# Interface review of a minibinder against a gamma carbonic anhydrase family protein

The starting design is a 65-residue minibinder that rests its first and third helices against the strands and loops of its target, a gamma carbonic anhydrase family protein. Every structure and binding effect described here is computed, not measured.

Target sequence: MAIEPFDNIEPTLGEGAFVADSADLIGRVTLGKQASIWYNATLRGDINEIIIGDYSNVQDNAVLHLSDDLPCVIGNHVTVGHSAIVHAATVEDGVLVGMGSIILDGSVIGENSIVGAGALVTGNTIVPPNSLVLGSPAKVVRTLTPEEQRAGRDLAEKYVAQSRKFLARDANPS

Starting binder sequence: DEDDEEYLIALAERLLKYFGKDSEETAKEVVEKVKEKYGAENIKSPDPKFVIELQKLVYKYAKSN

On binder helix 1, R14 forms a salt bridge with target E92, L15 lies against target T90, and F19 meets target I51. Binder Y18 covers target V73, G75, E92 and D93, and hydrogen-bonds to the last of these.

On helix 3, V51 and I52 touch target I126 and N124, respectively, while Q55 hydrogen-bonds to the backbone of target G106. Binder K56 pairs with target D69, and binder Y59 lies across target N48, E49 and P71. Each trial is compared with the baseline, meaning the best design so far.

## Helix 3 at positions 55, 56 and 59

With Y59M, the first trial, the binder is predicted to bind the target less avidly. The tyrosine offers a flat ring to target N48, E49 and P71, along with a hydrogen bond to N48. Methionine is flexible and has neither ring nor hydroxyl. The mutant cannot be placed reliably, so blaming lost ring packing is an inference.

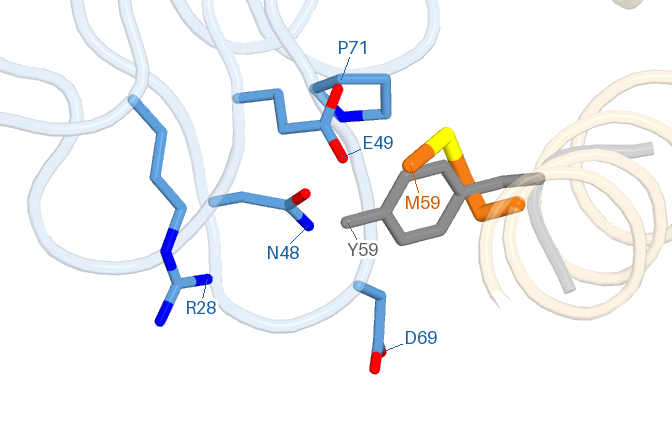
Y59M near target N48, E49 and P71, with the old side chain in gray, the new one in orange and target residues in blue. These views use one predicted model apiece and draw its polar contacts as dashes; only those that persist from model to model count as bonds in the text.

Calculations indicate that Q55N is roughly neutral toward complex formation. Asparagine is a methylene shorter than glutamine, yet it keeps the hydrogen bond to the backbone of target G106. It also touches target L70, and binder L15 gains contact with target V108. Retaining the amide seems sufficient, but the added packing brings no clear benefit, so Q55 stays.

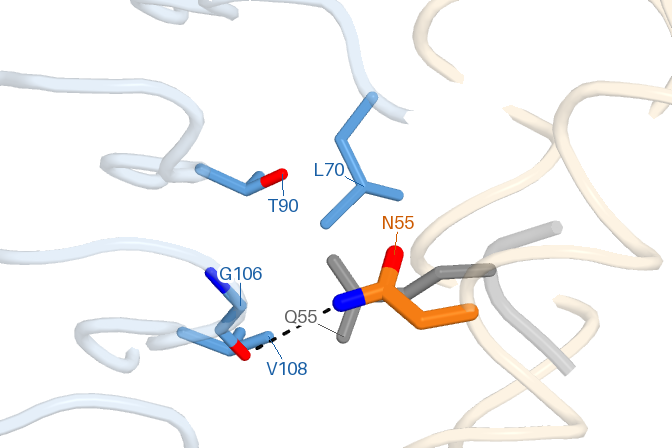
Q55N with target L70, T90, G106 and V108.

For Y59F, the model gives essentially unaltered binding. Removing the hydroxyl costs the hydrogen bond to target N48, and the ring now rests on target L70 and P71 in place of N48, E49 and P71. Set beside methionine, this suggests that the aromatic ring matters more than its hydroxyl. The baseline keeps tyrosine.

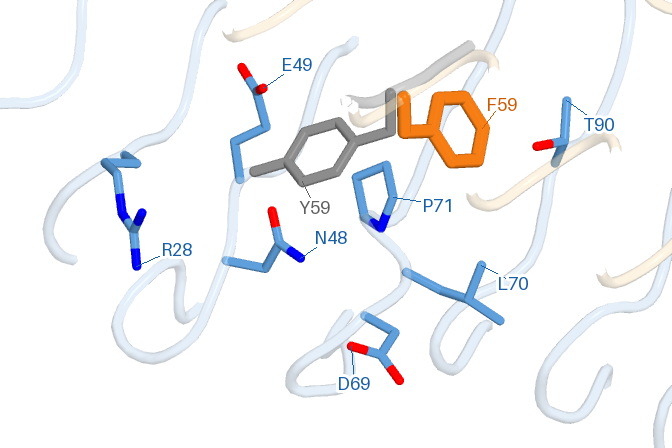
Y59F among target N48, E49, L70 and P71.

With Y59D, the binder is expected to hold the target less tightly. Aspartate replaces the broad ring with a short, negative side chain close to target E49 and D69. No dependable bound structure emerges, but lost packing and charge repulsion are both plausible causes.

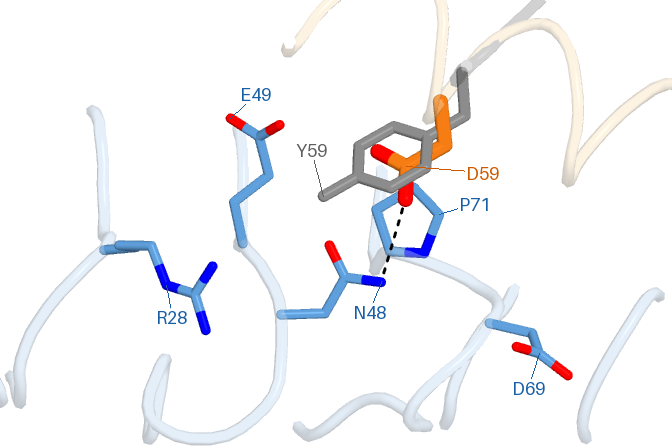
Y59D beside target N48, E49, D69 and P71.

By calculation, K56G disfavors complex formation. The lysine lies against target D69 and forms a salt bridge with it, neither of which a glycine side chain can reproduce. Glycine also tends to destabilize helices. Since the mutant's position on the target is uncertain, these effects cannot be separated, and K56 is retained.

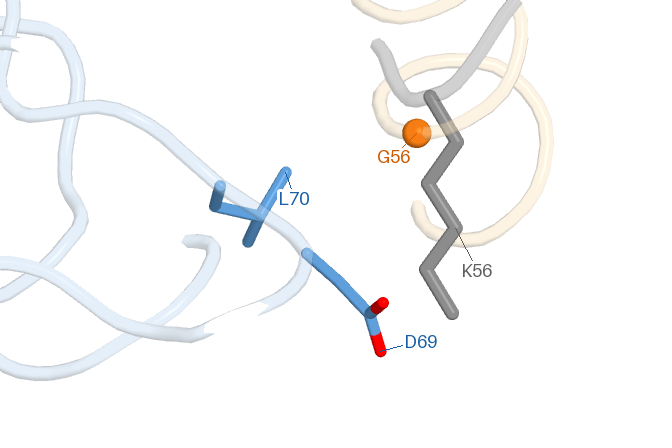
K56G next to target D69 and L70.

## The helix 1 face

Modelled binding is about the same with L11H. The leucine only grazes target V108, whereas histidine settles against it and hydrogen-bonds to target E92. On helix 3, binder K56 gains contact with target L70, but binder Q55 loses its hydrogen bond to the target G106 backbone. The gains and the loss may offset each other, and the mutation is not carried forward.

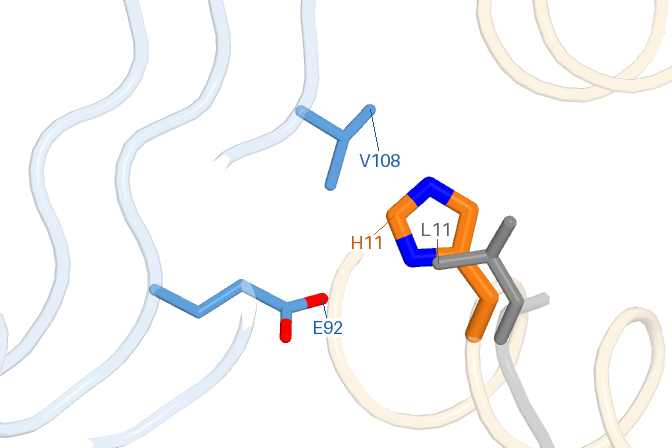
L11H with target E92 and V108.

With L15V, the binder is predicted to bind much as before. The shorter valine gives up leucine's contact with target T90 and only brushes target V108. Meanwhile binder Y18 reaches T90, and binder I52 and Q55 gain packing against target L70 and G106, respectively. Other residues appear to compensate for the smaller side chain. L15 stays.

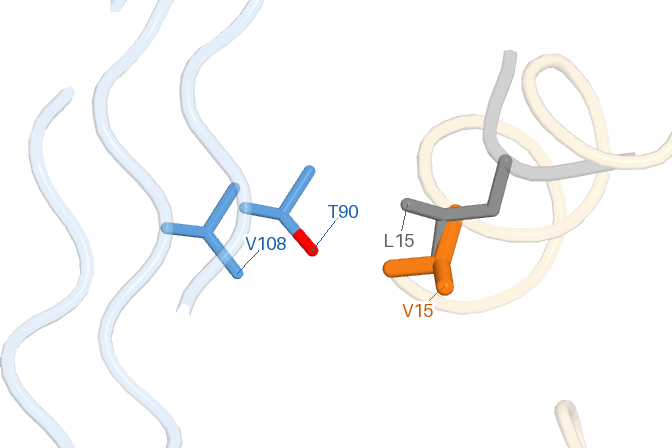
L15V near target T90 and V108.

The calculations find F19W about neutral for complex formation. Tryptophan keeps phenylalanine's contact with target I51 and extends to target P71 and V73, while binder Y18 loses its packing against target D93. This nonpolar patch seems to have room for a larger ring without rewarding it, so the baseline is unchanged.

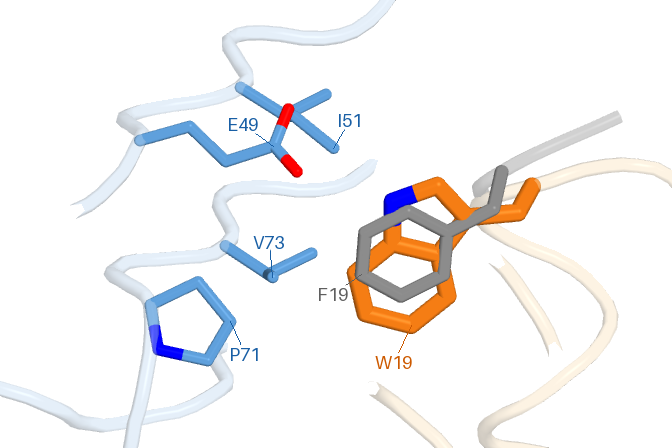
F19W alongside target I51, P71 and V73.

## The two ends of helix 3

For Y59K, the model predicts impaired binding. A lysine might be expected to suit nearby target E49 and D69, but it removes the ring that covers target N48, E49 and P71, and no trustworthy arrangement of the complex results. With both charges and methionine faring poorly, aromatic shape is the likeliest requirement at position 59.

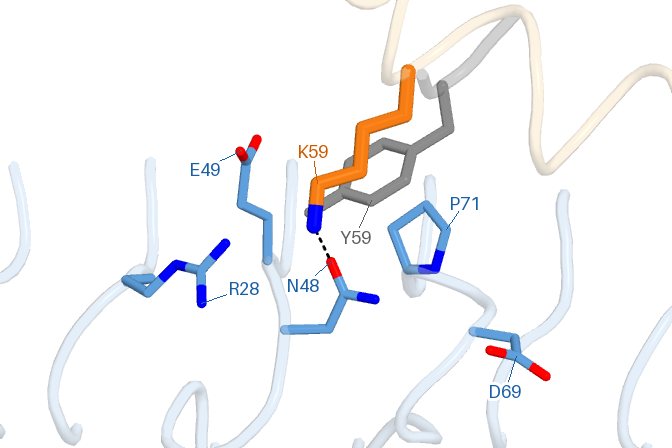
Y59K with target N48, E49, D69 and P71.

With P48L, binding is expected to stay about where it is. The proline, at the beginning of helix 3, hardly reaches target N124. Leucine makes fuller contact with that residue, and binder Q55 gains packing against target G106. Extra hydrocarbon against a polar asparagine may simply be worth little, and P48 remains.

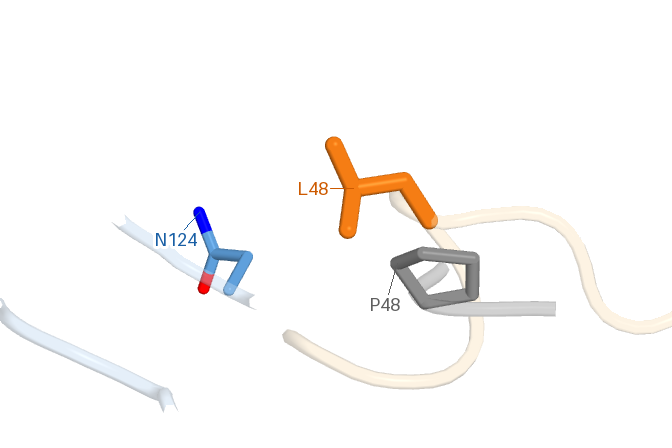
P48L beside target N124.

## Contacts around target E92, D93 and G106

K17E is computed to disfavor the complex. The helix 1 lysine makes only glancing contact with target D93, so direct packing explains little, and the glutamate variant has no reliable bound model. The likely cause is electrostatic, since the mutation turns a positive charge negative beside the acidic target pair E92 and D93.

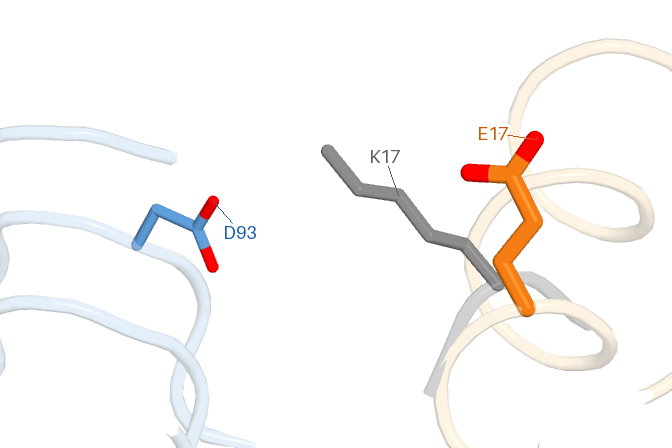
K17E near target D93.

The model returns weaker binding for Y18R. Tyrosine spreads over target V73, G75, E92 and D93, hydrogen-bonding to both the backbone and the side chain of D93. Arginine has a suitable charge for this loop, but the prediction does not settle on a placement for it. Charge apparently cannot replace the fit of a rigid ring and its hydroxyl.

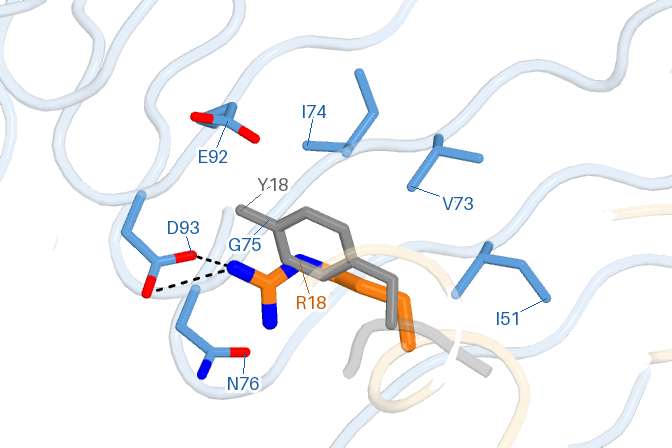
Y18R among target V73, G75, E92 and D93.

With Q55A, the binder is predicted to bind far less avidly. Alanine's methyl group cannot make the hydrogen bond to the target G106 backbone that glutamine and asparagine share. The mutant's binding geometry is unresolved, but the contrast suggests that a well-placed amide here helps to anchor helix 3.

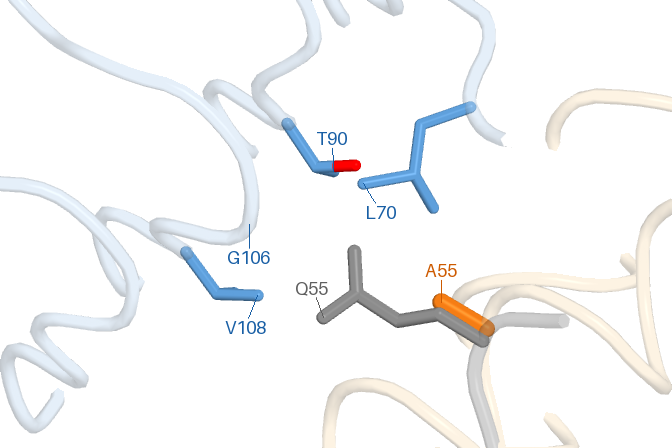
Q55A with target L70, T90, G106 and V108.

Calculations indicate that R14Y works against complex formation. Arginine lies along target E92 and forms a salt bridge with it, which neutral tyrosine cannot do. The new contacts are too uncertain to describe, though the result agrees with K17E in suggesting that this loop prefers positive neighbors. The starting design remains the baseline.

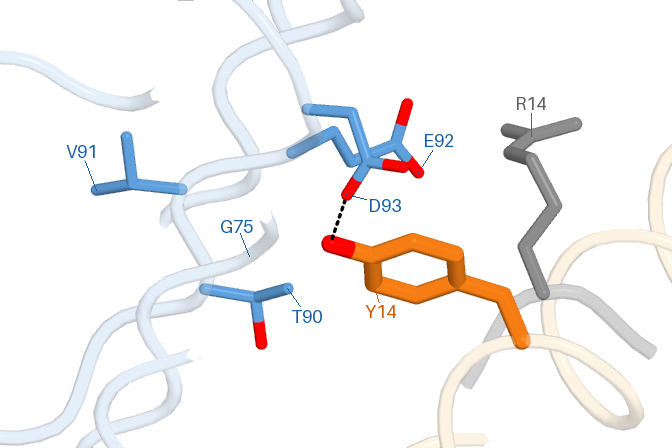
R14Y near target T90, E92 and D93.

## Helix 3 against target N124, I126 and G106

For I52S, the model predicts improved binding. Isoleucine presses against target N124, while the small, polar serine scarcely touches it. Packing appears elsewhere, with binder L15 on target V108, binder Q55 on target G106 and binder K56 on target L70. Removing a bulky group beside a polar loop may let both helices seat more closely. I52S enters the baseline.

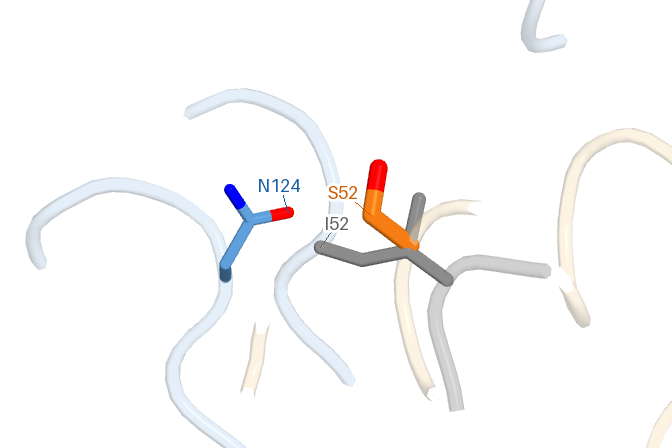
I52S beside target N124.

With V51T added, the binder is expected to bind more avidly than with I52S alone. Threonine has nearly the shape of valine, with a hydroxyl in place of one methyl, and both rest against target I126. The contacts do not explain the gain, although a partly exposed site could suit the more polar residue. The baseline now carries I52S+V51T.

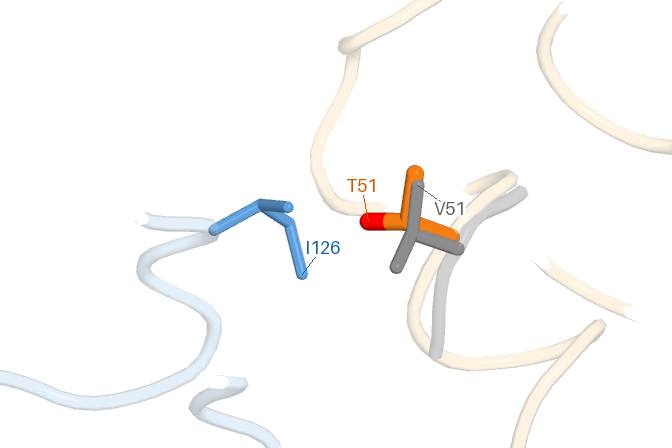
V51T next to target I126.

On this baseline, Q55Y is calculated to disfavor complex formation strongly. Tyrosine contacts target L70, G106 and V108 and hydrogen-bonds to the backbone and side chain of target T90, but the hydrogen bond to the G106 backbone is gone. Binder L15 also loses target V108, and binder F19 moves from target I51 to V73. As with alanine, the missing bond may be decisive, and the ring may displace helix 1 as well. Q55 is kept.

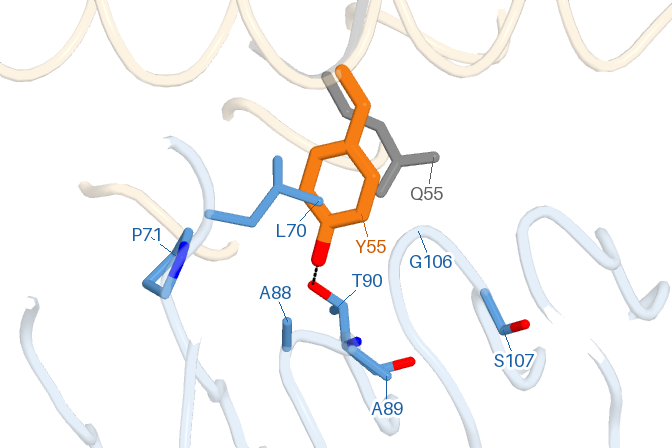
Q55Y among target L70, T90 and G106.

Modelled binding declines with T51Y. Tyrosine lies against target I126 just as threonine does, so the contacts offer no clear reason. A compact, branched side chain may fit this spot more easily than a long aromatic one. T51 stays in the baseline.

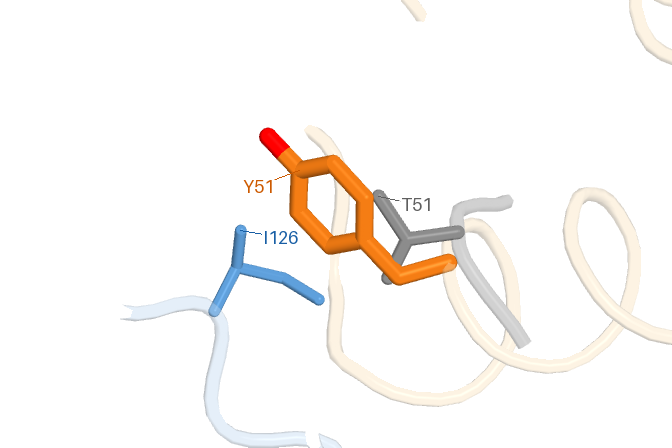
T51Y with target I126.

## Helix 1 at position 19

With F19Y, the binder is predicted to bind about as well as the baseline. The ring leaves target I51 for target P71 and V73. Along helix 1, L15 loses target V108, Y18 loses target T90, and K17 loses a salt bridge that it makes with target D93 in the baseline. The contacts do not show why these losses cost so little, but the result matches F19W in suggesting tolerance among aromatic residues. F19 is retained.

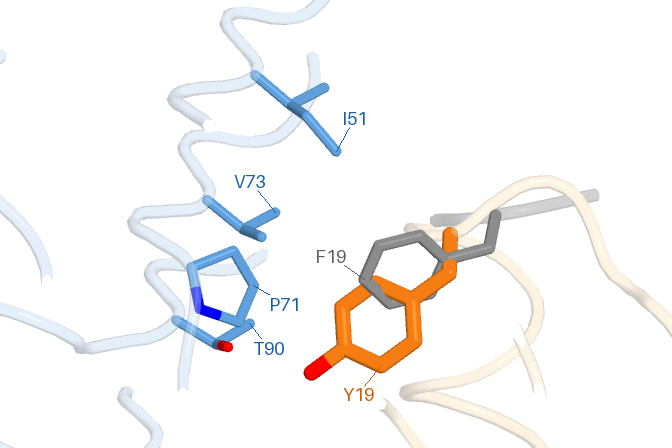
F19Y near target I51, P71, V73 and T90.

## The whole interface

The best design overall is I52S+V51T, whose predicted binding is far better than that of the starting design. Its interface is modelled with confidence. It retains the starting hydrogen bonds and salt bridges, and adds salt bridges from binder K17 to target D93 and from binder K63 to target E49, plus a hydrogen bond from binder Y59 to E49.

Final binder sequence: DEDDEEYLIALAERLLKYFGKDSEETAKEVVEKVKEKYGAENIKSPDPKFTSELQKLVYKYAKSN

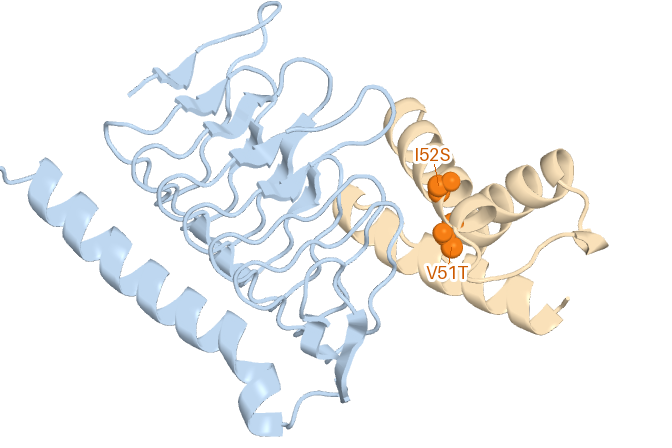
The final complex, with the target in pale blue, the binder in pale orange and the side chains changed by I52S+V51T as orange spheres.

The predictions favor an interface carried by binder positions 18, 55 and 59, with positive charges around them. Position 18 does best with tyrosine against target D93 and its neighbors. Position 55 calls for an amide, glutamine or asparagine, that reaches the target G106 backbone, and position 59 for a tyrosine or phenylalanine ring over target P71. Basic residues at binder positions 14, 17 and 56 complement target E92, D93 and D69, respectively.

Near target N124 and I126, the predictions favor small polar side chains, with serine at binder position 52 and threonine at 51. Position 19 accepts each aromatic residue tried, and positions 11, 15 and 48 tolerate the mutations tested without clear gain. The changes to avoid are removing or reversing the positive charges, replacing the rings at 18 or 59 with nonaromatic side chains, placing a bulky ring at 51 and, above all, giving up the amide at 55, even in exchange for new contacts.